# A minibinder against a glutaredoxin domain

Our target was a glutaredoxin domain-containing protein from Betaproteobacteria, possibly just one domain of it.

Target sequence: MARVIMLLMIAGALQFAWKHYGTSRSNTEYSSTKMSQLASAVKPGEVTMYSTTECFYCVEAKSWLNQNGFAFTECNMTIDPRCQQEFNAYGAIGTPFLIVRGHQMKEGFSTDEFLQALSS

Starting binder, 92 residues: EKYNFKFSKKNRKNYYFMNFKYFQILRKYIEEEGLLPEFKKLSKEERALFFTAASFNAEEEGMSEEELLELARDVLRDRKLLERMIREFERQ

The target's site comprised the stretch from Thr52 to Tyr57, a patch around Met77, Gln84 and Phe87, and loop segments around Ile93 and Glu107. Every structure and effect here came from computer prediction, and none was confirmed by experiment.

We compared each mutant with the parent, the best design up to that point. Mutations always refer to the binder.

## The first helix and the loop before it

We began with Phe20Tyr, and predicted affinity barely moved. In the binder's first helix, Phe20 lay against target Thr52, Met77, Gln84 and Phe87, with a backbone hydrogen bond to Ile93. Tyrosine kept all this and added a hydrogen bond to Gln84, to no evident benefit.

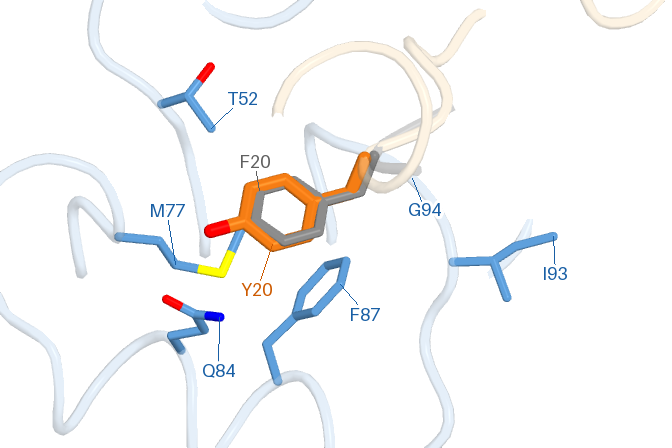
Phe20Tyr, with the old side chain gray, the new one orange, and target residues including Met77, Gln84 and Phe87 blue. Throughout, dashed lines are the polar contacts of just the one model drawn; some don't hold up in repeat predictions, and the text doesn't count them.

Phe20Trp also left predicted affinity about level. The larger ring reached the same partners, suggesting that this patch accepted aromatics of different sizes. The parent kept phenylalanine.

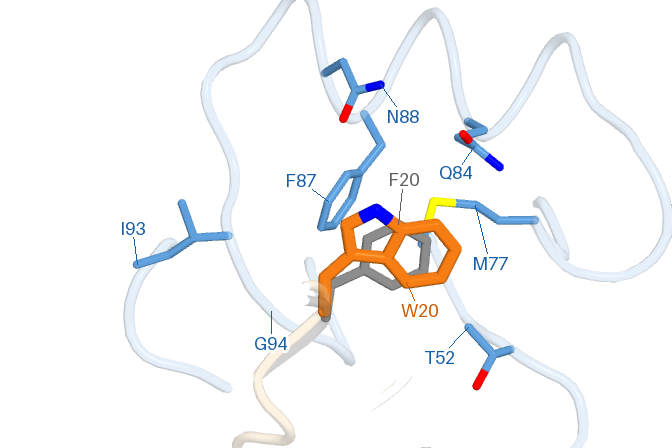
Phe20Trp beside target Met77, Gln84 and Phe87.

With Phe17Ile, predicted affinity rose, giving us a new parent. This loop residue still touched target Gly94, Glu107 and Gly108, but let go of Ile93. Meanwhile, target Glu54 lost binder Phe23 and gained a salt bridge with binder Arg27, so the benefit may have been indirect.

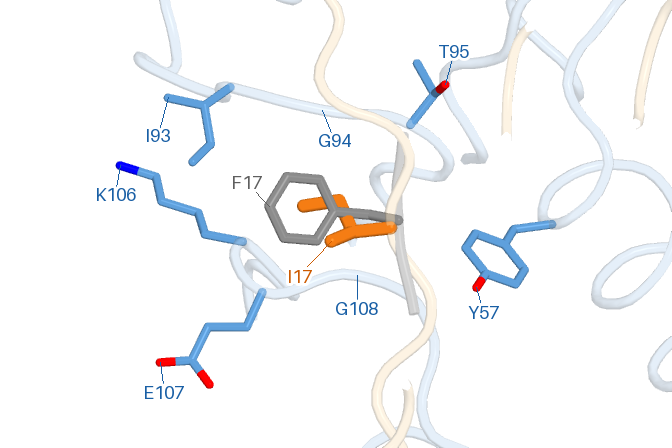
Phe17Ile near target Ile93, Gly94, Glu107 and Gly108.

## Around target Glu54 and Glu107

Arg47Lys made predicted affinity fall sharply. Arg47, in the binder's third helix, had only grazed target Glu54, yet the mutant could not be placed reliably on the target. Lysine preserved the charge, and so slight a contact did not explain the loss.

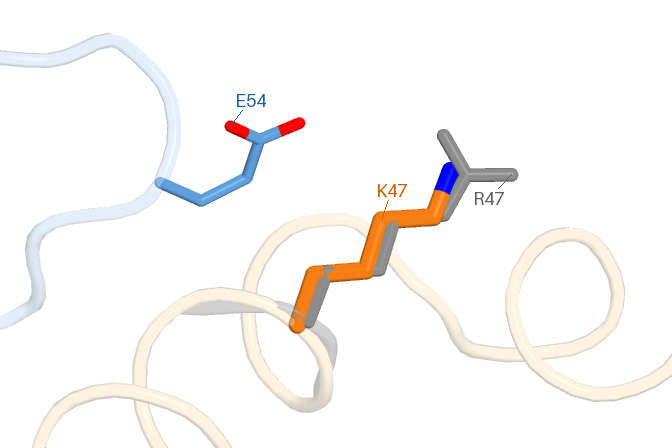
Arg47Lys laid onto the parent's pose, near target Glu54.

Predicted affinity increased with Tyr15Gly, which we carried forward. The loop tyrosine had touched target Glu107, Ser110 and Glu113, hydrogen-bonding to the last, whereas glycine merely brushed Glu107. The binder also lost a backbone bond to target Phe109, but its Ile17 gained target Ile93 and Thr95, and its Met18 gained target Thr52. Perhaps glycine's flexibility let the loop settle differently.

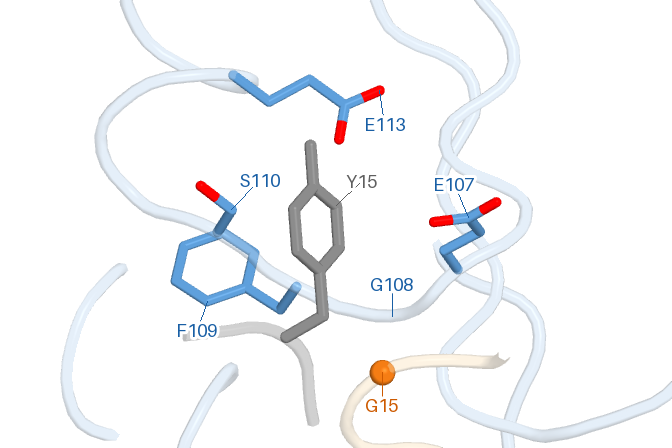
Tyr15Gly near target Glu107, Ser110 and Glu113.

Next came Phe23Tyr: predicted affinity rose, and this mutant became the parent. In the first helix, phenylalanine had touched only target Thr52. Tyrosine also rested against target Glu54 and hydrogen-bonded to Glu54 and Thr78, so its hydroxyl seemed well suited to this polar spot. Binder Arg27 now reached target Thr78, and binder Phe39 reached Glu54.

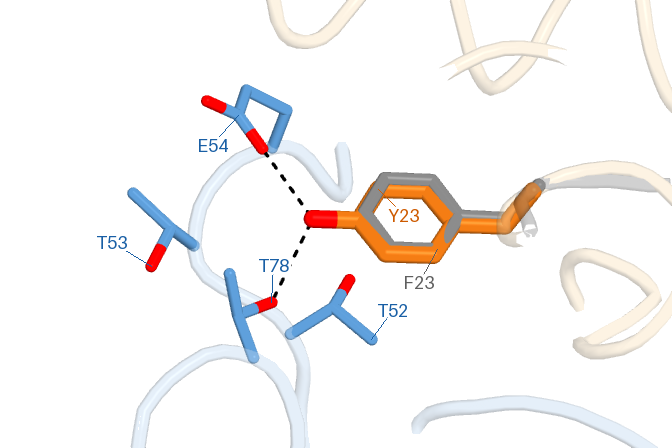
Phe23Tyr among target Thr52, Glu54 and Thr78.

Phe51Lys brought a large decrease in predicted affinity. The third-helix ring had leaned on target Glu54, and with lysine no dependable pose emerged. You might expect a positive charge to suit a glutamate, but the ring's bulk and nonpolar surface probably mattered more.

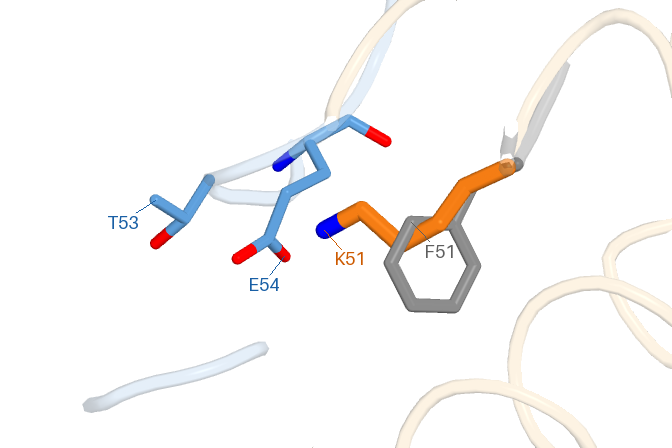
Phe51Lys laid onto the parent's pose, near target Thr53 and Glu54.

The reversal Ile17Phe left predicted affinity essentially unchanged, and isoleucine stayed. Phenylalanine kept the same target partners and added Gly108, while binder Met18 lost target Thr52. Isoleucine's earlier advantage apparently depended on its surroundings.

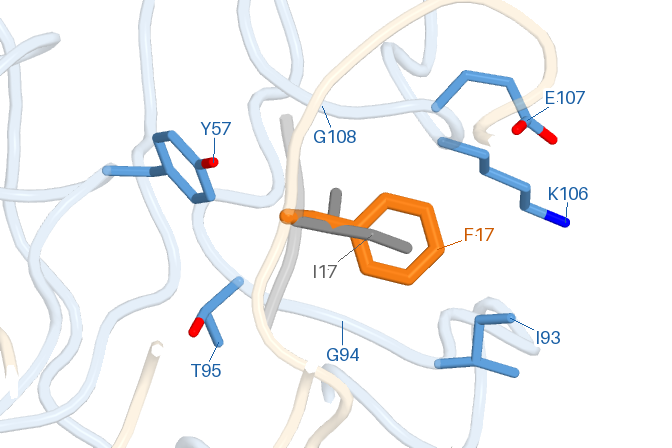
Ile17Phe near target Ile93, Gly94, Thr95 and Gly108.

## The face of the first helix

With Tyr23Leu, predicted affinity fell steeply. Leucine still touched target Thr52 and Glu54, but its side chain could not hydrogen-bond to Glu54 or Thr78. A new bond from binder Arg27 to Thr78 evidently did not compensate.

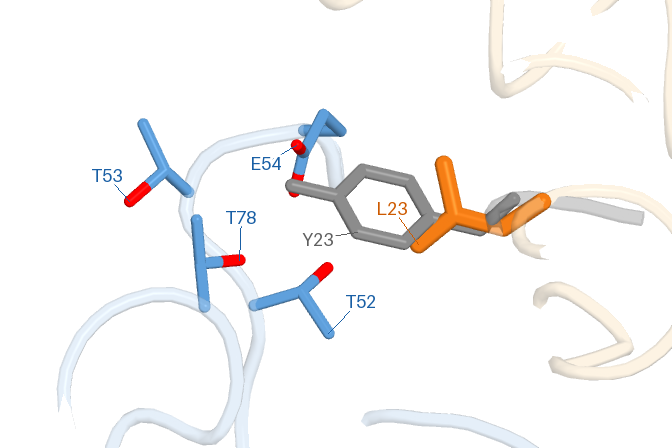
Tyr23Leu among target Thr52, Glu54 and Thr78.

Phe20Tyr, repeated on this parent, held predicted affinity steady. The hydrogen bond to target Gln84 returned, perhaps only repaying the cost of taking polar groups out of water.

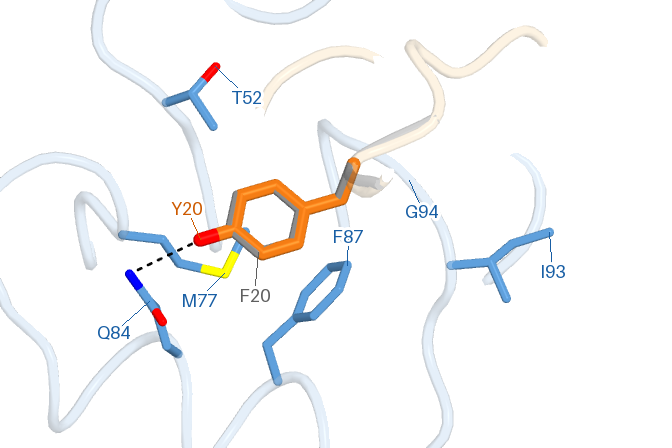
Phe20Tyr beside target Met77, Gln84 and Phe87.

Predicted affinity decreased greatly with Tyr23Thr. Threonine touched only target Glu54, and both hydrogen bonds vanished. The pose shifted, with binder Tyr16 replacing Ile17 against target Gly94 and Thr95. A hydroxyl seemed useful at position 23 only with the reach of a ring behind it.

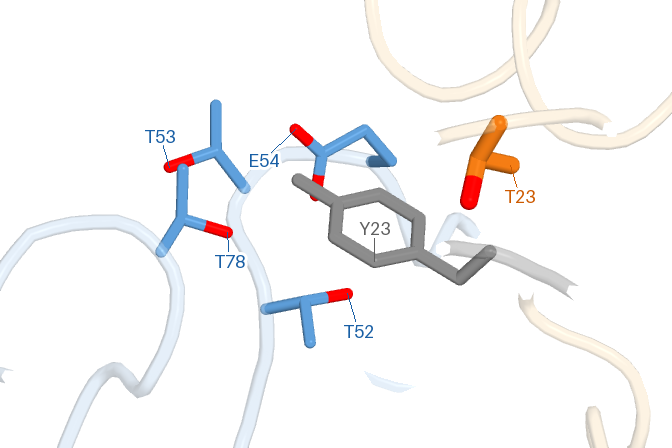
Tyr23Thr near target Thr52, Glu54 and Thr78.

When Phe20Trp came around again, predicted affinity stayed about the same. Tryptophan preserved the packing and the backbone bond to target Ile93 but found no new partner, and phenylalanine remained.

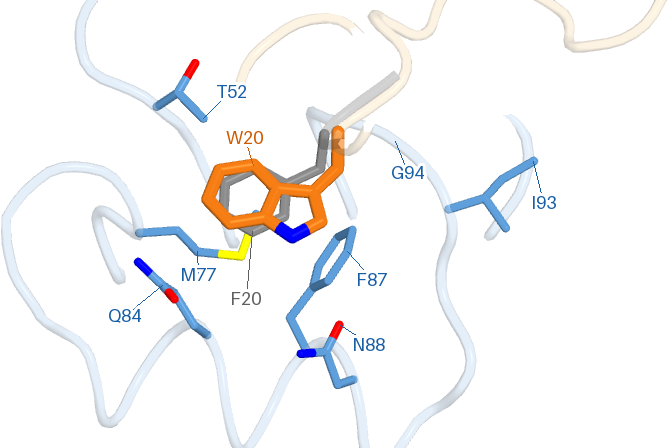
Phe20Trp beside target Met77, Phe87 and Ile93.

## Around target Cys55, Phe56 and Tyr57

For the double mutant Met18Ser/Phe39Asn, predicted affinity fell a long way. In the binder's loop, Met18 had lain against target Thr52 and Cys55 and bonded backbone to backbone with Thr95; serine only skimmed Ile93 and Gly94. In the second helix, Asn39 lost phenylalanine's contact with target Glu54. This mutant alone could not separate the two effects.

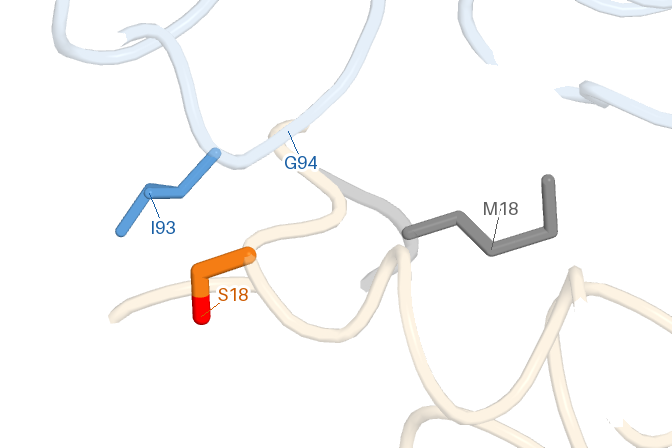
Met18Ser near target Ile93 and Gly94, with the parent laid onto the new pose.

Met18Ser/Leu49Ala produced no clear change in predicted affinity and was not kept. Here serine retained the backbone bond to target Thr95, while alanine in the third helix gave up most of leucine's contact with target Phe56. Serine could therefore be tolerated, which pointed to Phe39Asn, or its pairing with serine, as the likely cause of the previous fall.

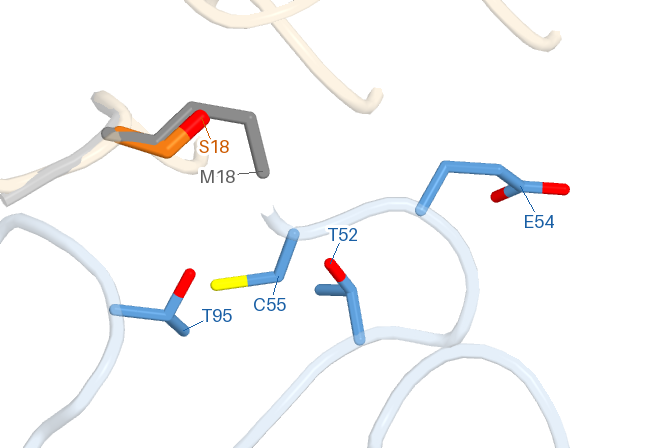
Met18Ser near target Thr52, Cys55 and Thr95.

With Asn14Lys/Phe56Ala, predicted affinity increased, and both mutations entered the parent. Loop position 14 traded a faint contact with target Glu107 for faint ones with Phe109 and Ser110. The binder's own Phe56, in the third helix, had no steady target partner, and alanine just reached target Tyr57. Binder Lys13 gained a backbone hydrogen bond to target Ser110, which may have helped, but neither mutation could be credited alone.

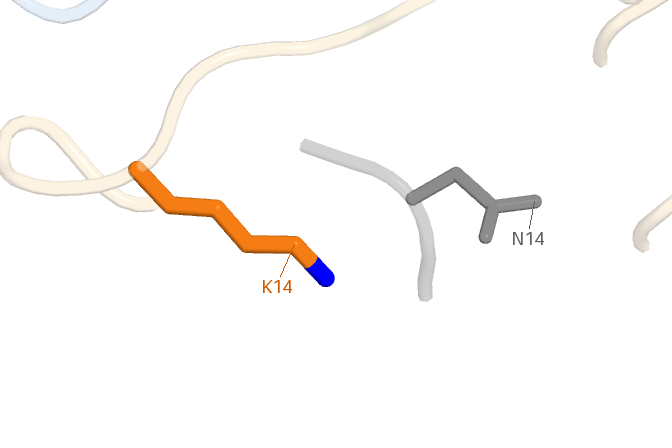
Asn14Lys, with the parent laid onto the new pose.

Thr52Met led to a decrease in predicted affinity. The binder's Thr52, also in the third helix, had nestled against target Phe56 and Tyr57 and hydrogen-bonded to the backbone of that Phe56. Methionine, longer and lacking a hydroxyl, kept only Tyr57, and the bond from binder Lys13 disappeared too. A small polar residue seemed the better fit.

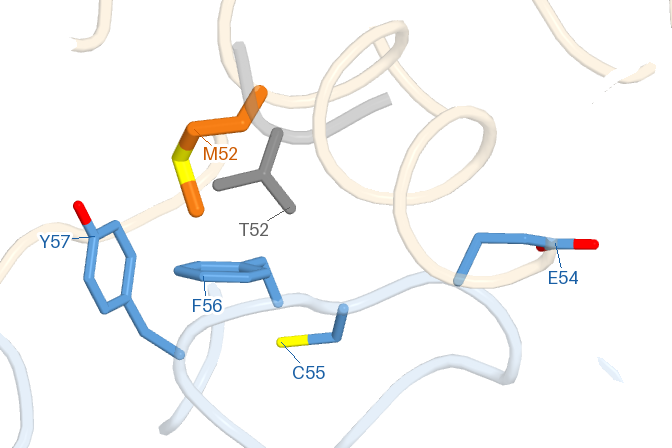
Thr52Met beside target Cys55, Phe56 and Tyr57.

Predicted affinity fell sharply with Met18Arg. Arginine formed a salt bridge with target Glu107 but abandoned Cys55 and the backbone bond to Thr95. The pose shifted, and binder Tyr16 left target Tyr57. The new charge pair apparently came at the cost of the loop's alignment.

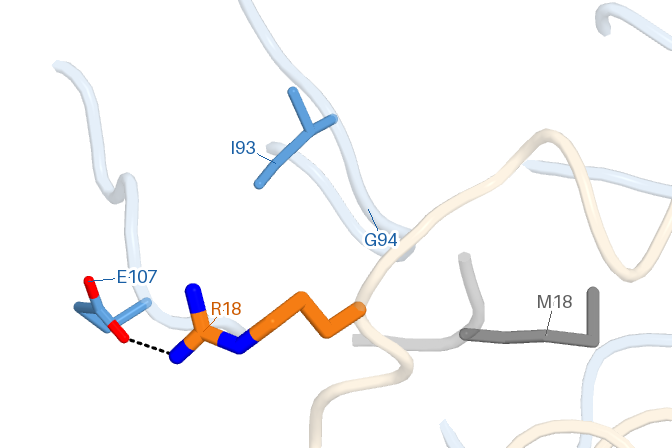
Met18Arg near target Ile93, Gly94 and Glu107, with the parent laid onto the new pose.

Met18Leu left predicted affinity much as it was, so methionine stayed. Leucine, similarly nonpolar, preserved the contact with target Cys55 and the backbone bond to Thr95. That bond had survived in both tolerated mutants at position 18 and vanished in both that fell.

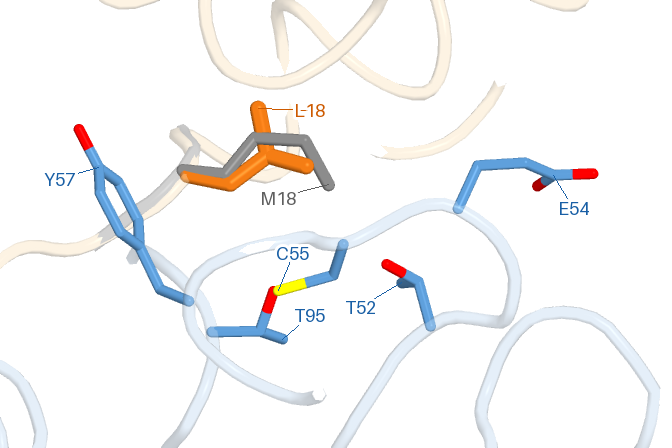
Met18Leu near target Cys55, Tyr57 and Thr95.

## The whole interface

The best design carried Asn14Lys/Tyr15Gly/Phe17Ile/Phe23Tyr/Phe56Ala. Its predicted affinity was far above that of the start, and its interface was modelled with confidence.

Final sequence: EKYNFKFSKKNRKKGYIMNFKYYQILRKYIEEEGLLPEFKKLSKEERALFFTAASANAEEEGMSEEELLELARDVLRDRKLLERMIREFERQ

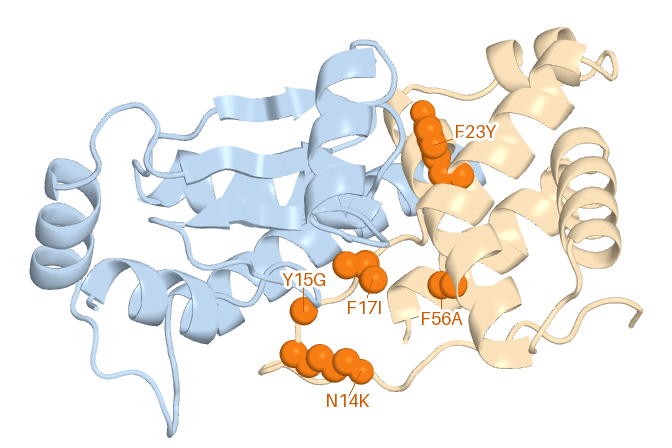
The final complex, with the target pale blue, the binder pale orange and side chains that differ from the start as orange spheres.

So what did this target want? The predictions favored backbone hydrogen bonds from binder positions 18 and 20 to target Thr95 and Ile93, with methionine or leucine at 18 and any of the three aromatics tried at 20. In the loop, they preferred glycine to tyrosine at 15 and, in that setting, accepted isoleucine or phenylalanine at 17. Lysine at 14 and alanine at 56 were favored as a pair.

Around target Glu54, they favored binder Tyr23, able to bond to both that glutamate and target Thr78, accompanied by binder Arg27, Phe39, Arg47 and Phe51. Against target Phe56 and Tyr57, they preferred threonine to methionine at binder position 52.

The choices to avoid, by these predictions, were leucine or threonine at 23, lysine at 47 or 51, arginine at 18, and probably asparagine at 39. Even beside the target's glutamates, added positive charge was a poor trade for well-placed packing and hydrogen bonds.